# Designing a minibinder against the thioesterase YigI

How can one protein surface accommodate greasy side chains, hydrogen-bonding groups and charges of both signs? This is the problem posed by a site on the bacterial medium/long-chain acyl-CoA thioesterase YigI, where helices meet a strand. The binder, 69 residues long, approaches it with side chains from five strands.

Target sequence: MVQFETRAENYQERVLSSFGKQSFLETLGGTITHLAPGEVDITLEAKKGLQQQHGFFHAGVTTSIMDSAAGYAAFSLFGAGDGVLTSEFKANLLNPARGEKLIAKGRVIKPGRTLTVCQGDVYSYLDGNEIHVATGLFTMVRAEGLEP

Starting binder sequence: GIKITLIDNEDTFVIIKIEFEKDGDKVTIFIMIIKEKDEKTGEYKVKRITLFIRIRRGNREHFYFIPLN

The predicted pose of the binder on its target:
Amino acid sequence: MVQFETRAENYQERVLSSFGKQSFLETLGGTITHLAPGEVDITLEAKKGLQQQHGFFHAGVTTSIMDSAAGYAAFSLFGAGDGVLTSEFKANLLNPARGEKLIAKGRVIKPGRTLTVCQGDVYSYLDGNEIHVATGLFTMVRAEGLEP
Amino acid sequence: GIKITLIDNEDTFVIIKIEFEKDGDKVTIFIMIIKEKDEKTGEYKVKRITLFIRIRRGNREHFYFIPLN
Repeated sequence: MVQFETRAENYQERVLSSFGKQSFLETLGGTITHLAPGEVDITLEAKKGLQQQHGFFHAGVTTSIMDSAAGYAAFSLFGAGDGVLTSEFKANLLNPARGEKLIAKGRVIKPGRTLTVCQGDVYSYLDGNEIHVATGLFTMVRAEGLEP
Repeated sequence: GIKITLIDNEDTFVIIKIEFEKDGDKVTIFIMIIKEKDEKTGEYKVKRITLFIRIRRGNREHFYFIPLN
């Protein structure tokens, strides 16, 4: 198990406070359900307005929470006063996002001073069955002085 | 003793931090309260309450979440 060094002792507090300020994640109804250095899970329950016309979660919703989980995974390692921005990512949608909830899992692959590379994975859950609906690689930029 | 800190107090959310030690464990509880504006009254009302519990012993750490509603 790889353990990453966090530059801020209060990284949980910083992540939760920043997450609370994300009006977009509140609009979607997302909550943090796992937090460790370089690891963030965001869980999202199904609700009207998040599905496409066939009842699956919209790919935009899936992609958005994957990006957020990856971004917060990187952010958890940053020092006080720093923010995080996504520079680029590539995502593959693997299966239709069927079910009653999504869990997006963001994991740091390689921390760096300026750039941090993360993996994102999203799973939907239908009747207790896990469906891997998306995976992606994300490059995150540490933005000095941009802490939310 | 028990230390209680108000981390965030916004119209749309509140975070309260509670810290104590027990049997060599450092325990931190974050109470996160999400509020939503009632458009008819203009008042912010509690929508969601989640507990995040951090337990540290030495270099080991566990972090749990418990939705209350």

All structures here, and every verdict on whether binding rises, falls or holds steady, are computed rather than measured. Each candidate is compared with the parent sequence, meaning the best design so far. Substitutions, always in the binder, come in pairs, so their individual effects can only be inferred.

## Phe30→Lys/Phe65→His

Problem: Would Phe30→Lys/Phe65→His bind better or worse than the parent sequence?

Solution: Far worse, by prediction, with no reliable bound arrangement. In the parent, Phe30 lies against target Gln12, Glu13 and Leu16, and Phe65 against target Thr33. Burying a lysine charge beside leucine is plausibly costly, though the histidine may contribute.

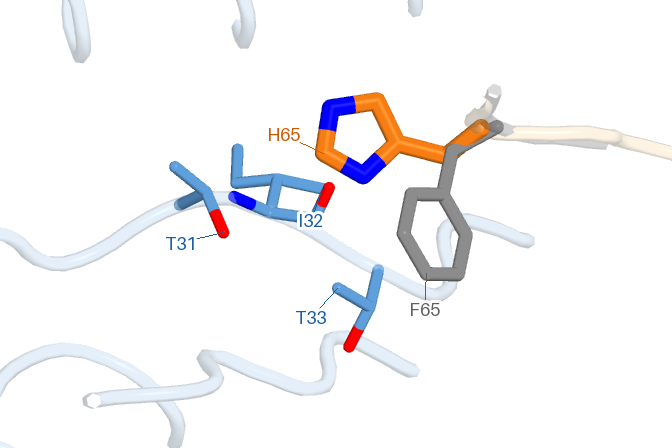
Phe65→His, overlaid on the parent's pose, with the old side chain gray, the new one orange, and target Thr31, Ile32 and Thr33 blue. In every panel, a dashed line is a polar contact in that particular model; the text goes by what most predictions agree on, which may be fewer bonds.

## Val46→Pro/Phe65→Ala

Problem: Does Val46→Pro/Phe65→Ala improve binding?

Solution: Yes, a large improvement is predicted, and both substitutions carry forward. Ala65 still touches target Thr33, while position 46 has no lasting contact before or after. Binder Met32 gains target Leu16 and binder Arg48 hydrogen-bonds to target Thr31, though binder Arg54 loses its packing against target Gln12. Proline might reshape its strand, but the contacts do not reveal which substitution helps.

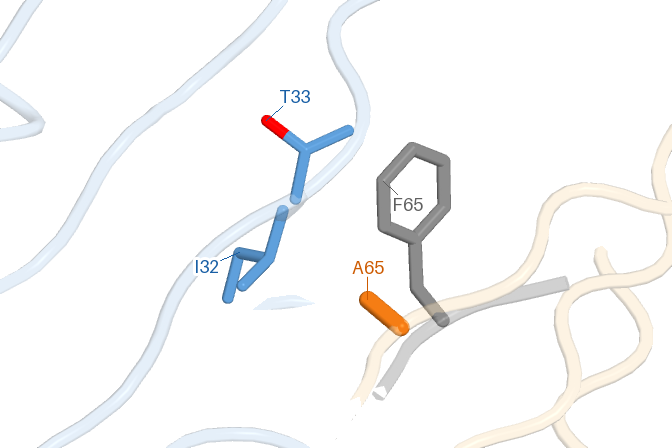
Phe65→Ala beside target Ile32 and Thr33.

## Arg54→Phe/Ala65→Phe

Problem: How does Arg54→Phe/Ala65→Phe compare with the parent sequence in affinity?

Solution: It is predicted to outperform the parent, and replaces it. Position 54 trades a hydrogen bond to target Gln12 for packing against that residue and target Leu35, a natural partner for a nonpolar ring. The restored Phe65 covers target Thr31 and Thr33. Binder Phe63 gains target Thr33 and His34, while binder Arg48 loses its hydrogen bond to target Thr31.

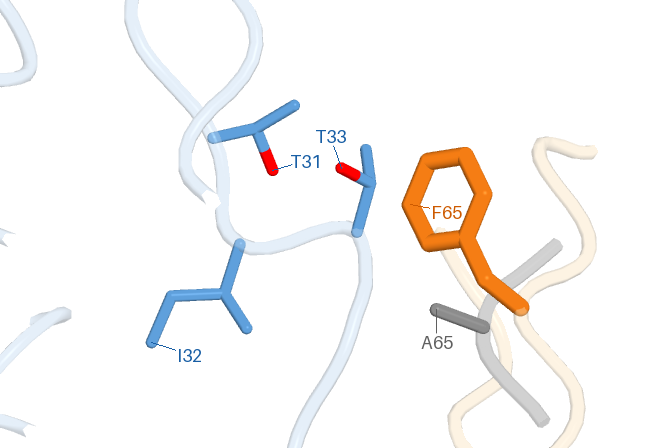
Ala65→Phe beside target Thr31, Ile32 and Thr33.

## Phe52→Val/Glu61→His

Problem: Would Phe52→Val/Glu61→His strengthen or weaken binding?

Solution: Predicted binding is far weaker, and no dependable complex emerges. The parent's Phe52 contacts target Leu16 and Ile32, and its Glu61 hydrogen-bonds to target Tyr11 and Gln12. Valine may be too short to span the hydrophobic pair, and histidine may replace a carboxylate poorly.

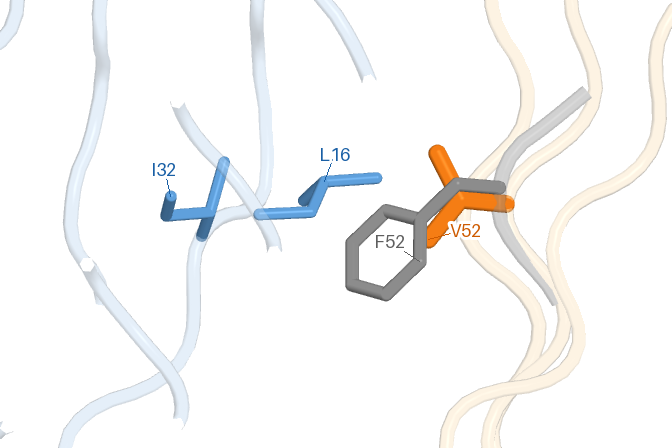
Phe52→Val beside target Leu16 and Ile32.

## Phe13→Ser/Lys47→Arg

Problem: Is Phe13→Ser/Lys47→Arg an improvement?

Solution: No, a regression is predicted. Binder Phe13 rests on target Gly20 and Lys21, whereas serine only grazes the glycine. Arg47 preserves the salt bridge to target Glu26, so suspicion falls on the lost ring: glycine leaves backbone exposed for a flat side chain to cover.

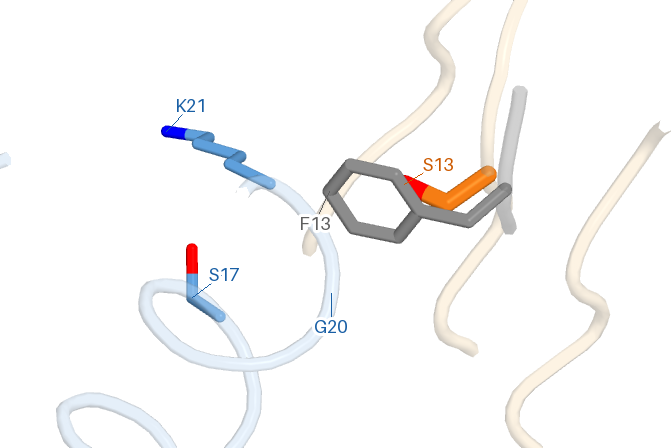
Phe13→Ser beside target Ser17, Gly20 and Lys21.

## Ile34→Val/Phe63→Tyr

Problem: How does Ile34→Val/Phe63→Tyr measure up to the parent sequence?

Solution: Its predicted affinity falls short. Val34 meets target Glu26 more fully than isoleucine does, but Tyr63 loses target Leu35 while keeping Thr33 and His34. The added hydroxyl may draw the ring away from the nonpolar leucine.

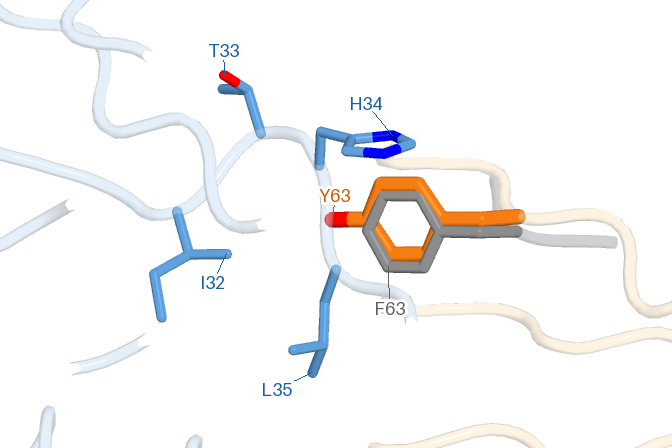
Phe63→Tyr beside target Ile32, Thr33, His34 and Leu35.

## Ile7→Glu/Phe30→Gly

Problem: Would Ile7→Glu/Phe30→Gly bind better or worse?

Solution: Far worse in the prediction, which cannot place the binder with confidence. Glycine removes the ring covering target Gln12, Glu13 and Leu16. Binder Ile7 also contacts target Glu13, so a glutamate there could add charge repulsion to the lost packing.

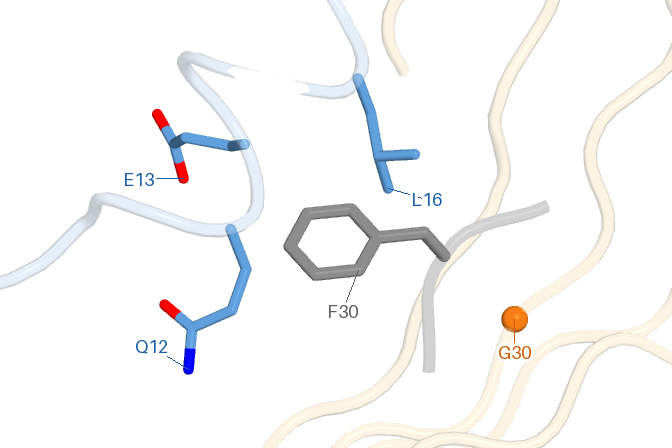
Phe30→Gly, overlaid on the parent's pose, beside target Gln12, Glu13 and Leu16.

## Ile7→Lys/Phe52→Val

Problem: Does Ile7→Lys/Phe52→Val improve on the parent sequence?

Solution: No, a large regression is predicted, without a trustworthy bound structure. Lysine could in principle pair with target Glu13, which binder Ile7 touches. Both candidates carrying Val52 fare badly, suggesting that phenylalanine's reach to target Leu16 and Ile32 matters, though neither isolates it.

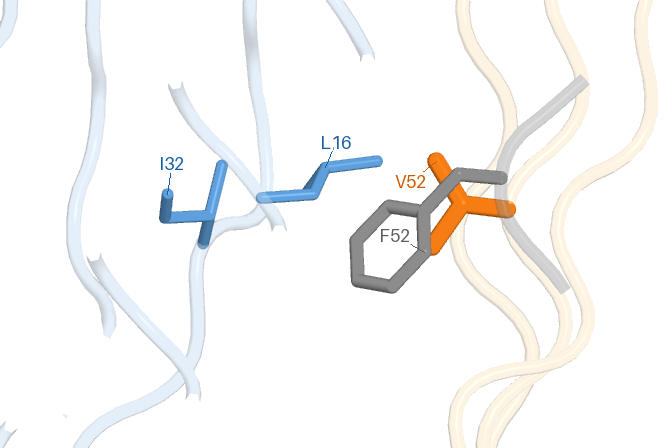
Phe52→Val beside target Leu16 and Ile32.

## Ile7→Leu/Phe54→His

Problem: How does the affinity of Ile7→Leu/Phe54→His compare?

Solution: It is expected to fall far short of the parent's. Leu7 still meets target Glu13, but His54 keeps only target Gln12, losing Leu35. The binder shifts, and its Lys47 and Arg48 lose their salt bridges to target Glu26. A smaller, polar ring probably suits the leucine less well.

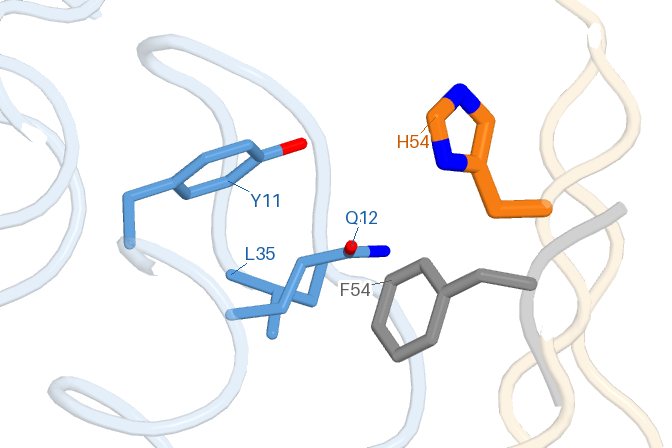
Phe54→His beside target Tyr11, Gln12 and Leu35.

## Ile34→Thr/Phe54→Arg

Problem: Would Ile34→Thr/Phe54→Arg bind more or less tightly?

Solution: Less tightly, as modelled. Thr34, like isoleucine, only brushes target Glu26. Arg54 regains its hydrogen bond to target Gln12 but gives up Leu35, and binder Phe63 leaves target Thr33 and His34. The hydrogen bond apparently does not repay the lost packing.

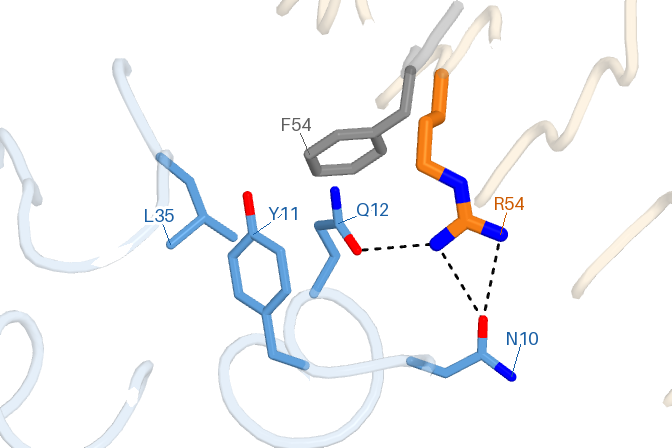
Phe54→Arg beside target Asn10, Tyr11, Gln12 and Leu35.

## Phe13→Leu/Glu61→Leu

Problem: Does Phe13→Leu/Glu61→Leu represent an improvement?

Solution: No, predicted binding drops sharply. Leu13 retains contact with target Gly20 and Lys21. Leu61, however, cannot make glutamate's hydrogen bonds to target Tyr11 and Gln12, and merely skims the surface. That loss is the likelier cause, although removing the ring at binder position 13 may also count.

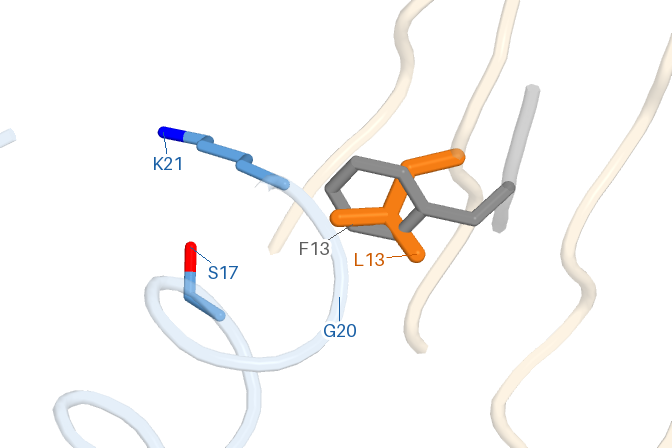
Phe13→Leu beside target Ser17, Gly20 and Lys21.

## Arg48→Ala/Phe54→Ile

Problem: Where does Arg48→Ala/Phe54→Ile stand against the parent sequence?

Solution: Far below it in predicted affinity. Ala48 forfeits a salt bridge to target Glu26, and Ile54 reaches target Gln12 but not Leu35. The binder shifts, also losing its Lys47 salt bridge and Glu61 hydrogen bonds. Hydrophobicity alone may be insufficient at position 54, but the missing charge confounds that reading.

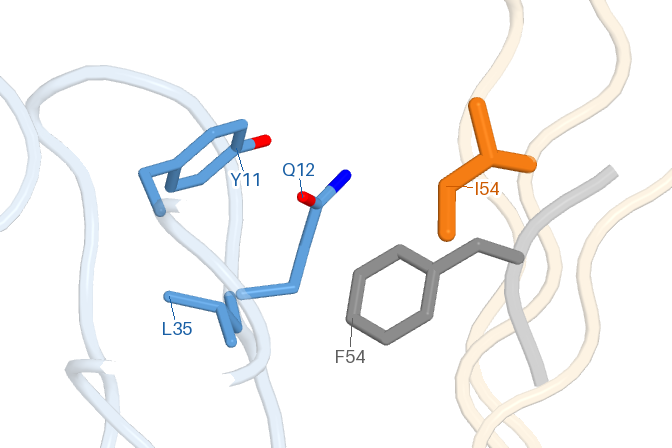
Phe54→Ile beside target Tyr11, Gln12 and Leu35.

## Asp8→Tyr/Phe63→Tyr

Problem: Would Asp8→Tyr/Phe63→Tyr bind better or worse than the parent?

Solution: Far worse, as computed. Position 8 exchanges a hydrogen bond to target Ser17 for contact with target Lys21. Tyr63 moves from target Thr33, His34 and Leu35 to Ala36 and Pro37, and the salt bridges to target Glu26 disappear. Either tyrosine could be disturbing the fit.

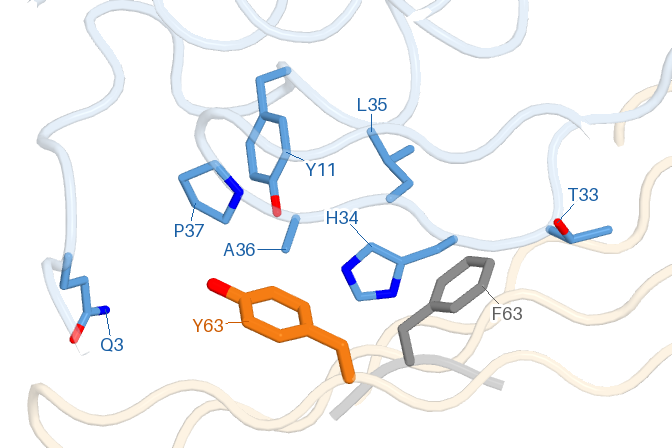
Phe63→Tyr with the target stretch from Thr33 to Pro37.

## Phe13→Gly/Phe54→Arg

Problem: Is binding improved by Phe13→Gly/Phe54→Arg?

Solution: No, a severe regression is predicted, leaving the binder's placement uncertain. This candidate removes one ring from target Gly20 and Lys21 and another from target Gln12 and Leu35. The packing losses plausibly compound each other.

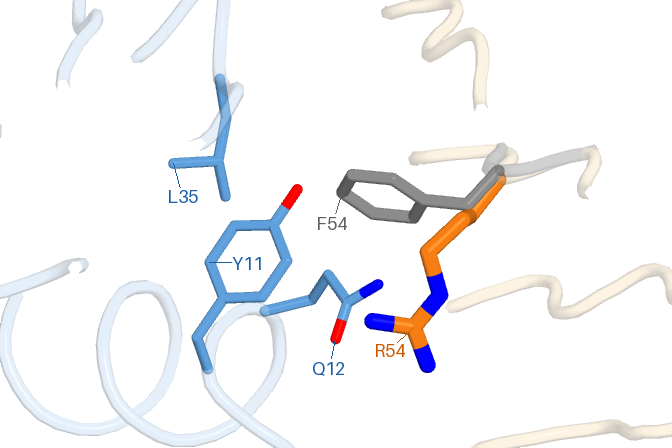
Phe54→Arg, overlaid on the parent's pose, beside target Tyr11, Gln12 and Leu35.

## Ile15→Leu/Phe65→Ser

Problem: How does Ile15→Leu/Phe65→Ser compare in affinity?

Solution: It is predicted to surpass the parent, and both substitutions carry forward. Leu15 keeps contact with target Leu16 and Ser17. Ser65 gives up target Thr31 but retains Thr33 and hydrogen-bonds to the backbone of target Ile32, which a phenyl ring cannot do. Binder Asp8 gains a salt bridge to target Lys21, and binder Met32 meets target Leu16 and Gly20. Either substitution could underlie the gain.

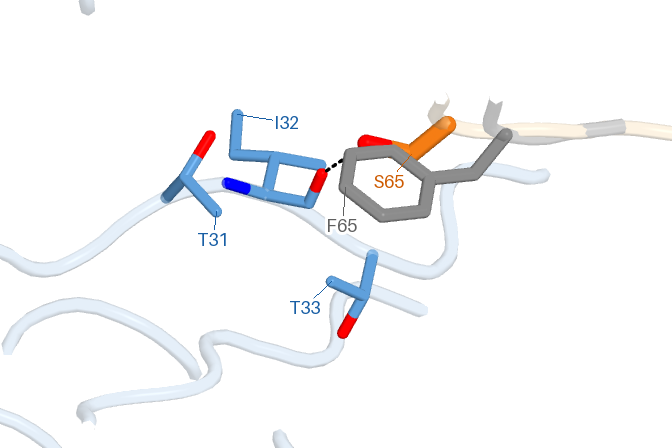
Phe65→Ser beside target Thr31, Ile32 and Thr33.

## Phe13→His/Lys35→Arg

Problem: Would Phe13→His/Lys35→Arg bind better or worse?

Solution: Neither; predicted binding is about the same, so the parent sequence stays. His13 loses target Ser17 but covers Gly20 and Lys21 and hydrogen-bonds to the glycine backbone, suggesting that another flat ring can serve. Binder position 35 makes no sustained contact in either form.

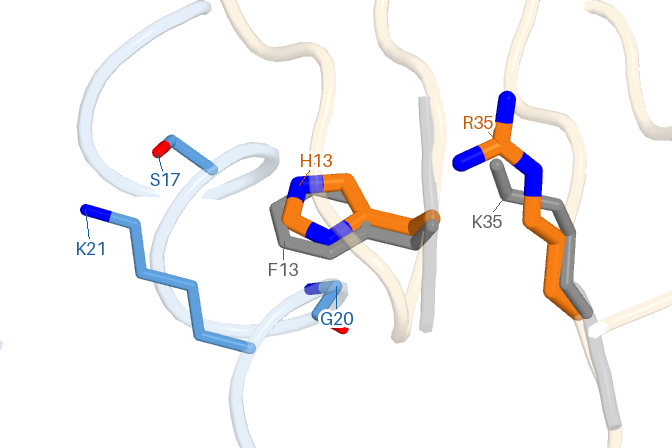
Phe13→His/Lys35→Arg, with target Ser17, Gly20 and Lys21.

## The resulting design and the target's preferences

The best design overall carries Ile15→Leu/Val46→Pro/Arg54→Phe/Phe65→Ser. It is predicted to bind far better than the start, with a confidently modelled interface.

Final binder sequence: GIKITLIDNEDTFVLIKIEFEKDGDKVTIFIMIIKEKDEKTGEYKPKRITLFIFIRRGNREHFYSIPLN

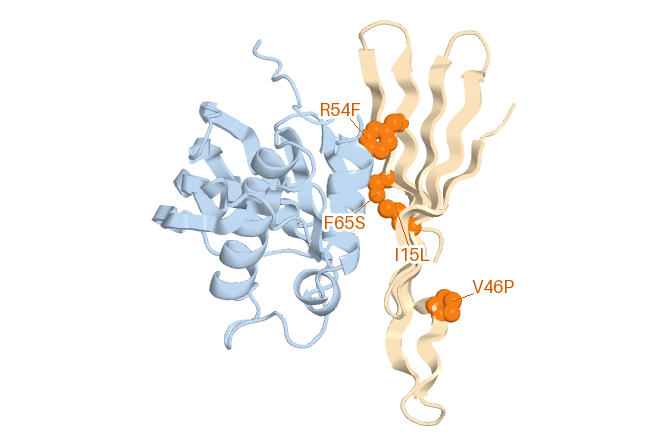
The whole complex, with the target pale blue, the binder pale orange, and side chains that differ from the start as orange spheres.

The predictions favor an aromatic core: binder Phe30 and Phe52 against target Leu16, and binder Phe54 and Phe63 against target Leu35, supported by the binder's nonpolar Leu15 and Met32. They also favor a flat ring, phenylalanine or histidine, at binder position 13 over target Gly20.

Around that core, the favored design matches polar groups. Its Asp8 meets target Ser17 and Lys21, its Glu61 meets target Tyr11 and Gln12, its Lys17 pairs with target Glu13, and its Lys47 and Arg48 pair with target Glu26. Binder position 65 accepts several sizes, with serine adding a bond to the target backbone, and binder Pro46 accompanies a large predicted gain without steady contact.

With the caution that no substitution is tested alone, the predictions argue against shrinking or charging the core rings, adding a hydroxyl at binder position 63, or stripping the charged groups from binder positions 8, 48 and 61.